Scientist: The target is a DUF551 domain-containing protein: MDWIKCSERLPEIRDDSVIVYFSNGSMDMVHIEDCFRDIGAGVDENGNQLWTKWYLSIGITHWQPLPEPPTEE

The starting minibinder is: MEALLEALRRIIRFARRHSGADLEPMKEFLREVAEREGREARRMAREAVEVLERASRMSREEWIERLERILEKYERLASQ

Colleague: All structures and binding outcomes here are computer predictions, not measurements.

Scientist: Binder P25 rests against target S57 and G59. Would P25E make a stronger or weaker binder?

Colleague: Weaker, in the prediction. The model cannot place this variant reliably, so its contacts are unknown. Proline's rigid ring may help shape the start of the second helix.

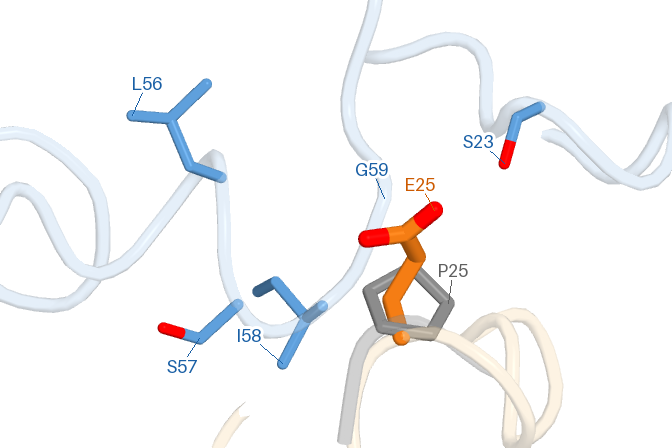
P25E near target S57 and G59, with the old side chain gray, the new one orange and target residues blue. Throughout, dashed lines are the polar contacts of just the one model drawn; the discussion ignores those that don't recur across predictions.

Scientist: Binder F29 lies against target I39, A41, T52, W54 and S57. Is F29E predicted to bind more strongly?

Colleague: No, far more weakly, with no dependable pose. Burying a charge in this largely nonpolar patch is probably costly.

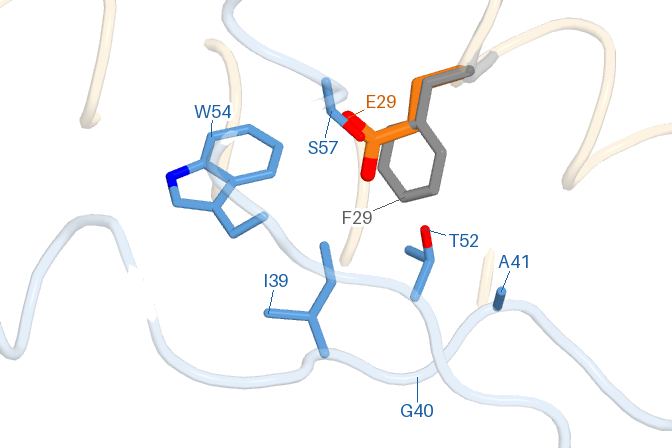
F29E, laid onto the parent's pose, near target I39, T52 and W54.

Scientist: Binder D22 hydrogen-bonds to target S23, N24 and, backbone to backbone, I58. Could D22Y boost binding?

Colleague: No, predicted binding falls sharply, and the placement is uncertain. A bulky ring may not fit this polar turn.

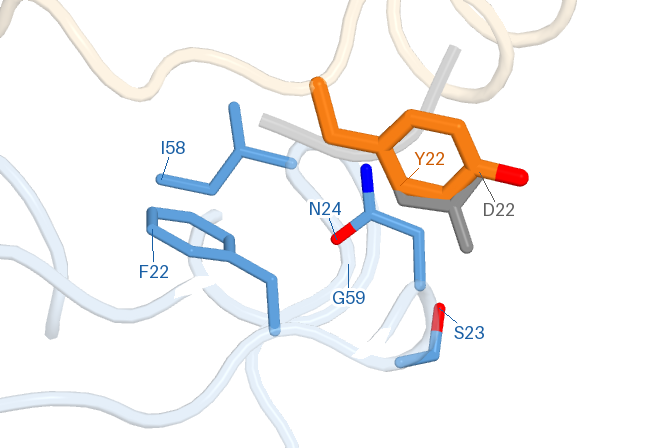
D22Y near target S23, N24 and I58.

Scientist: Back at binder P25, beside target S57 and G59, is P25A a stronger binder?

Colleague: No, it is predicted to be weaker, again without a trustworthy pose. Since glutamate and alanine both fall short, losing proline itself seems the problem.

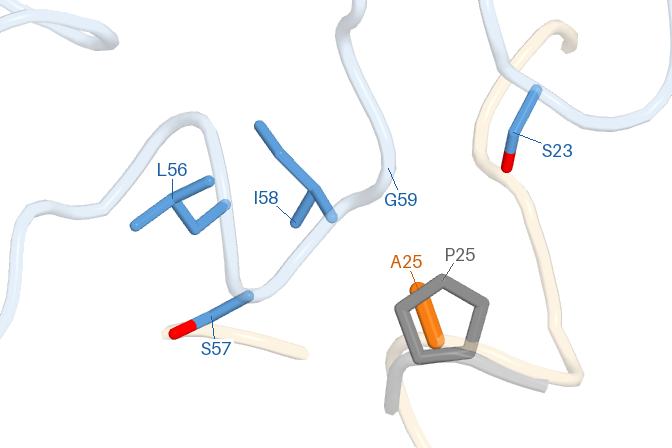
P25A near target S57 and G59.

Scientist: Binder H18 hydrogen-bonds to target D28 and touches V30. Would H18Y be stronger or weaker?

Colleague: Much stronger, by prediction, and it becomes the parent. Tyrosine gives up D28 but keeps V30 and hydrogen-bonds to target D34 and the H31 backbone, probably thanks to its longer reach. Binder F14 also gains contact with target W54.

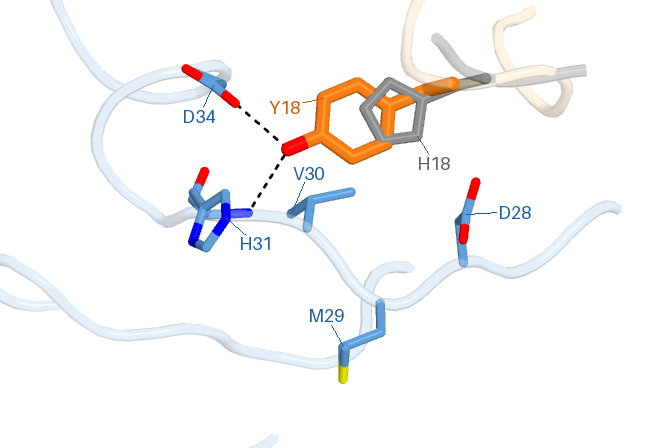
H18Y near target D28, V30, H31 and D34.

Scientist: Is D22S predicted to improve on aspartate's bonds to target S23, N24 and I58?

Colleague: No, it appears to bind more weakly. Serine keeps those partners, but binder M26 loses its side-chain contact with target I58. Aspartate may hold the loop in a better shape.

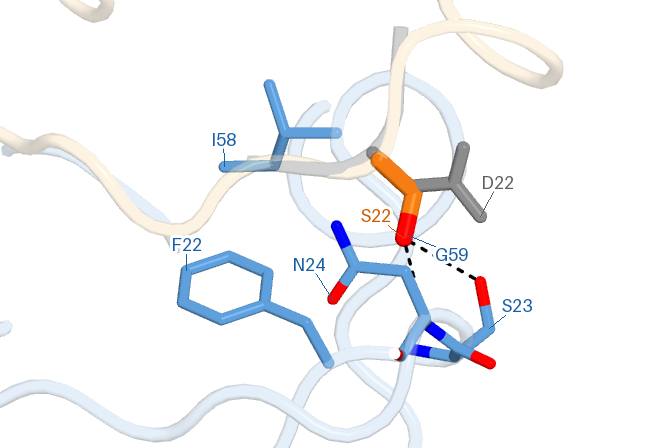
D22S near target S23, N24 and I58.

Scientist: The backbone of binder G20 hydrogen-bonds to target N24. Could G20V boost binding?

Colleague: No, a large drop is predicted. Valine finds no lasting partner, binder D22 loses its backbone bond to target I58, and binder F14 leaves target W54. The loop probably needs glycine's flexibility.

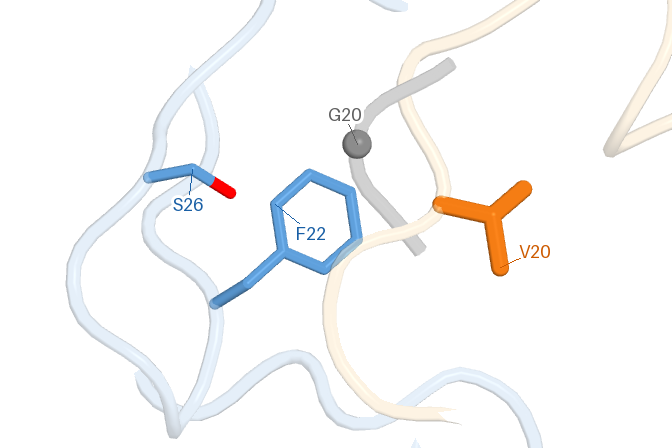
G20V near target F22 and S26.

Scientist: Binder A3 only grazes target A41 and G42. Is A3Y a stronger binder?

Colleague: No, it is predicted to bind about as well, so the parent stays. Tyrosine covers target G40 through G42 and hydrogen-bonds to Q49, yet those contacts bring no clear gain.

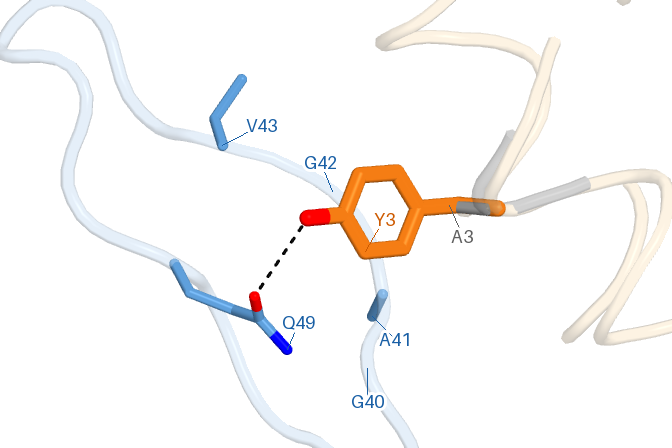
A3Y near target G40, A41, G42 and Q49.

Scientist: Binder A21 makes a backbone hydrogen bond to target N24. Would A21G strengthen or weaken binding?

Colleague: The prediction is stronger, and this is the new parent. G21 also bonds to target S26, binder S19 bonds to target D28, and binder Y18 reaches target D28 and M29, though binder F14 loses target W54. A second glycine may let the loop settle against the target's strand.

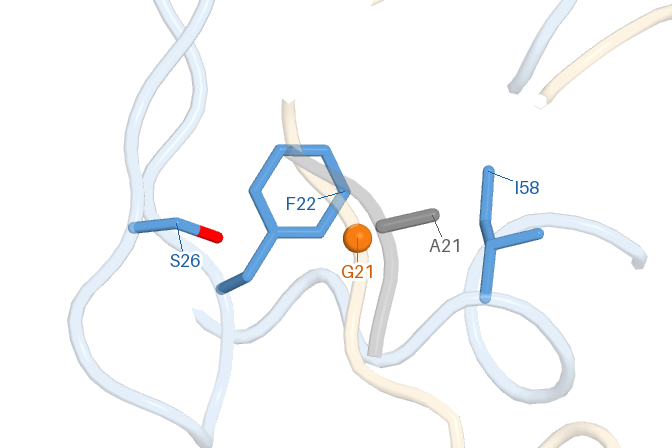
A21G near target F22, S26 and I58.

Scientist: Binder Y18 now lies along target D28 through V30 and bonds to H31 and D34. Is Y18F predicted to bind more strongly?

Colleague: No, much more weakly. Phenylalanine still touches D28 and V30, but the hydrogen bonds vanish. Only the hydroxyl was removed, so it likely anchors this ring.

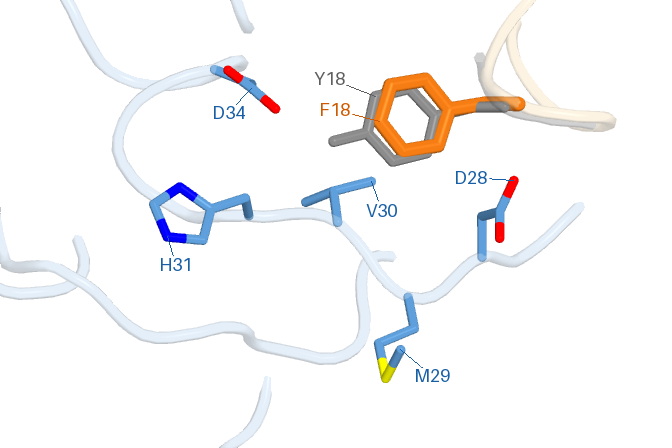
Y18F near target D28, V30, H31 and D34.

Scientist: Could Y18H, putting histidine back beside target H31 and D34, boost binding?

Colleague: No, it is expected to reduce binding. Histidine touches only target D28, and binder S19 loses a bond to that residue. Though polar, this ring seems too short to make tyrosine's bonds.

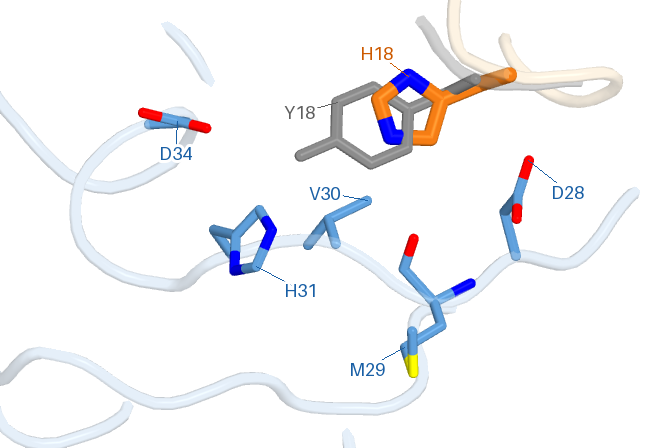
Y18H near target D28, H31 and D34.

Scientist: Binder F29 currently touches target I39, T52, W54 and S57. Is F29H a stronger binder?

Colleague: No, it is comparable in the model and is not kept. Histidine loses I39 and T52 but retains W54 and hydrogen-bonds to S57. Elsewhere, binder A3 meets target A41 and binder R13 pairs with target D34. These gains may offset the losses, and a ring seems tolerated where glutamate was not.

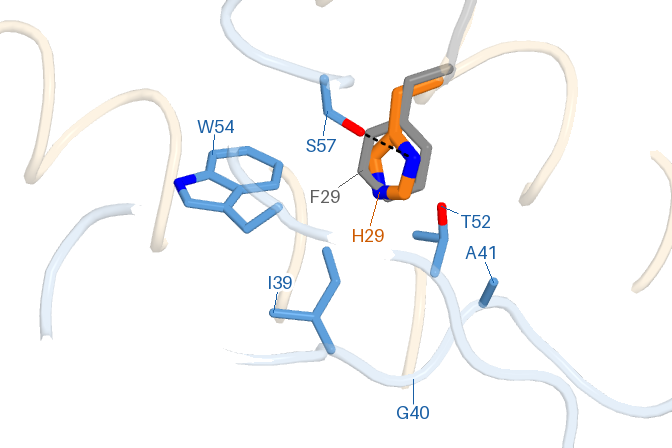
F29H near target I39, T52, W54 and S57.

Scientist: Binder I11 sits against target W54. Would I11M be stronger or weaker?

Colleague: Weaker, as modelled. Methionine still touches W54, while binder D22 loses some contact with target S23. The contacts don't readily explain the drop.

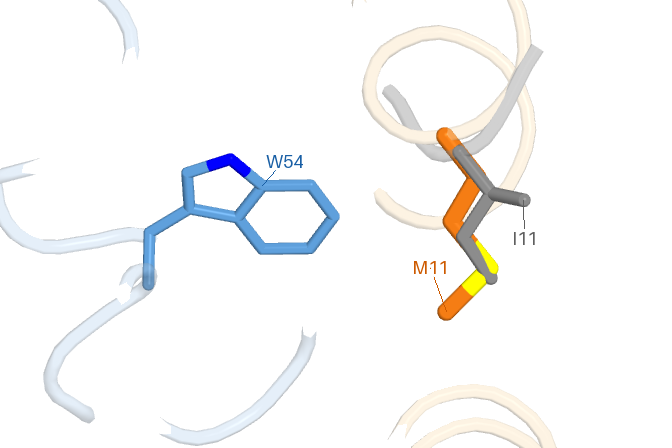
I11M near target W54.

Scientist: In this parent, binder G20's backbone bonds to target D28. Is G20Y predicted to bind more strongly?

Colleague: No, far more weakly. Tyrosine touches target F22, S26 and D28, but its neighbours suffer: binder Y18 loses target M29, S19 a bond to target D28, and G21 its bond to target S26. Like valine, it probably distorts the loop.

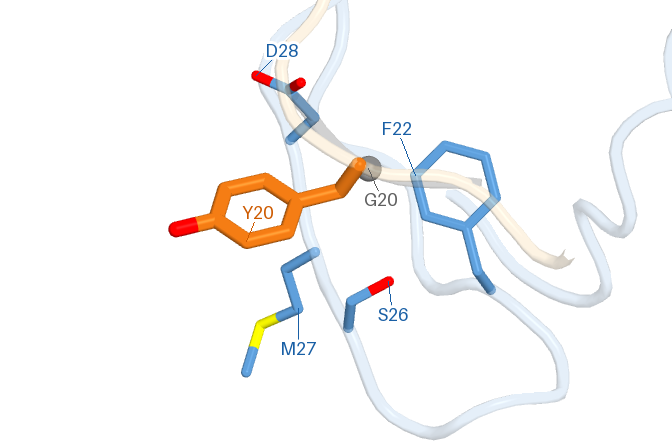
G20Y near target F22, S26 and D28.

Scientist: Binder A3 still only brushes target A41 and G42. Could A3Y boost binding now that the parent carries A21G?

Colleague: Yes, predicted binding improves, and the edit is kept. Tyrosine makes its earlier contacts and adds target V43, although binder Y18 loses target M29 and binder V33 loses target A41. The altered loop may shift how the first helix sits, so an edit's value can depend on its parent.

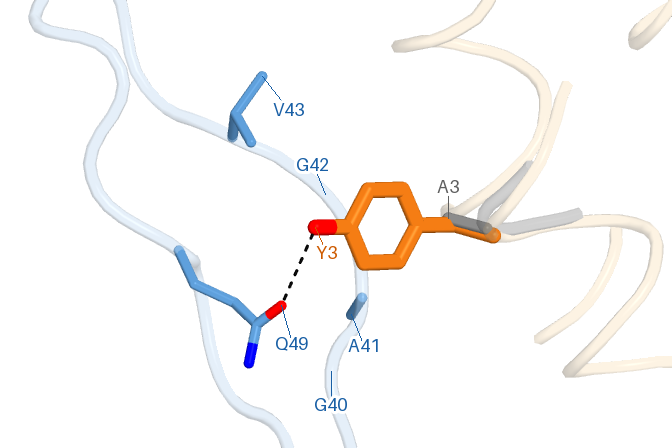
A3Y near target G40, A41, G42, V43 and Q49.

Scientist: Binder F14 nestles among target F22, C35 and I58. Is F14L a stronger binder?

Colleague: No, it is predicted to be far weaker. Leucine reaches only I58, and binder I11 loses target W54. This hydrophobic pocket seems to need the larger, flat ring.

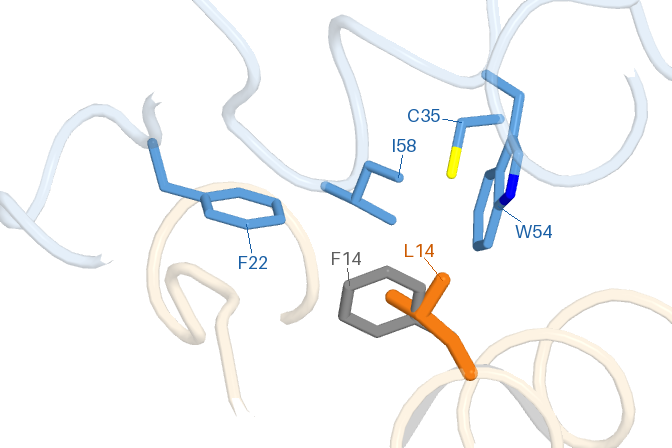
F14L near target F22, C35, W54 and I58.

Scientist: Binder R10 leans on target I39 and W54. Would R10S be stronger or weaker?

Colleague: Stronger in the prediction, giving a new parent. Serine keeps only W54, and binder V33 regains target A41. Removing a long, charged side chain from a nonpolar surface may ease the fit, even though binder R13 now approaches the similarly charged target R37.

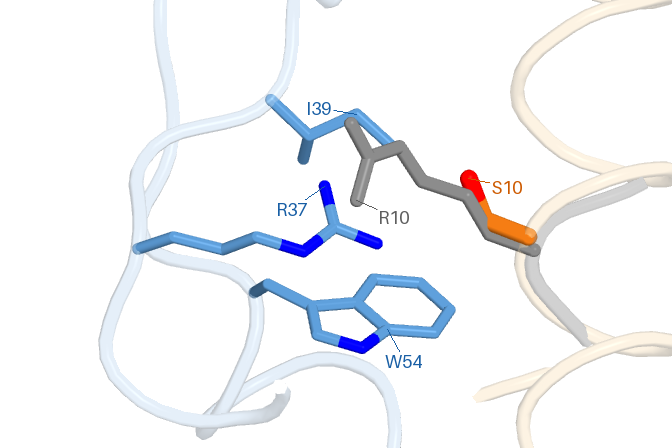
R10S near target R37, I39 and W54.

Scientist: Binder A7 makes only glancing contact with target I39. Is A7G predicted to bind more strongly?

Colleague: No, it appears comparable, and alanine stays. Glycine just skims target I39 and W54, suggesting that the methyl group contributes little.

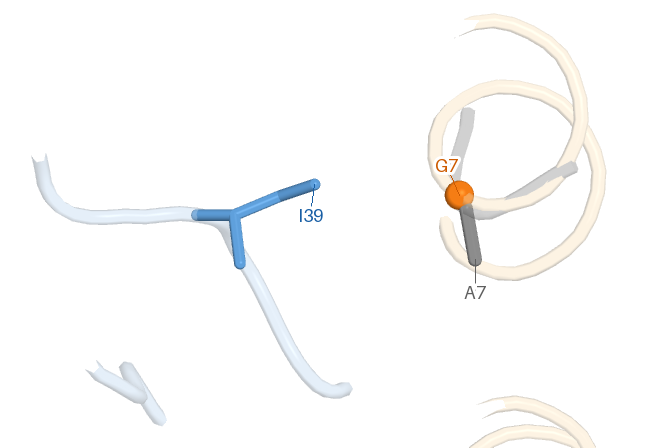
A7G near target I39.

Scientist: Which design comes out best overall?

Colleague: The one carrying A3Y/R10S/H18Y/A21G, with a confidently modelled interface and far stronger predicted binding than the start: MEYLLEALRSIIRFARRYSGGDLEPMKEFLREVAEREGREARRMAREAVEVLERASRMSREEWIERLERILEKYERLASQ

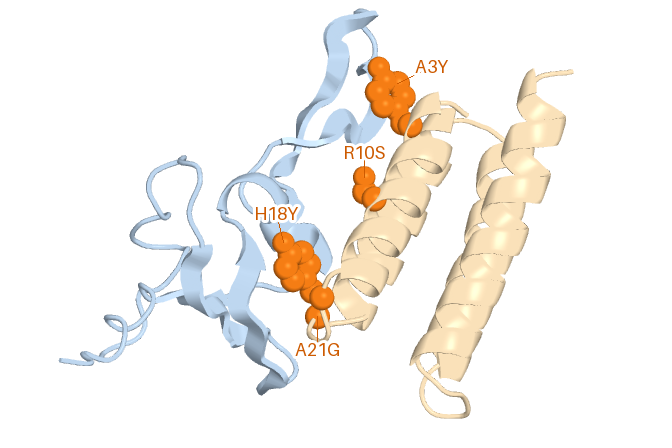
The final complex, with the target pale blue, the binder pale orange and the changed side chains as orange spheres.

Scientist: What does this target want from a binder?

Colleague: The predictions favor aromatic side chains around a closely fitting loop. Binder F14 fills the pocket of target F22, C35 and I58. A ring at binder 29, phenylalanine or histidine, covers target W54, alongside binder I11 and a small residue at 10. Binder Y18 supplies a hydroxyl for target H31 and D34, and Y3 extends the interface to target V43 and Q49, though it helped only with G21 present.

In the loop, the predictions favor glycine at binder 20 and 21, whose backbones bond to target N24, S26 and D28, followed by aspartate at 22 and proline at 25. Binder R17's salt bridge to target D34 and R36's bond to the target A41 backbone are present in both the starting and final designs, but untested.

Avoid bulk at binder 20 or 22, glutamate at 29, leucine at 14, and losing the hydroxyl at 18 or the proline at 25. New contacts alone do not ensure better predicted binding, especially when they cost the loop its hydrogen bonds.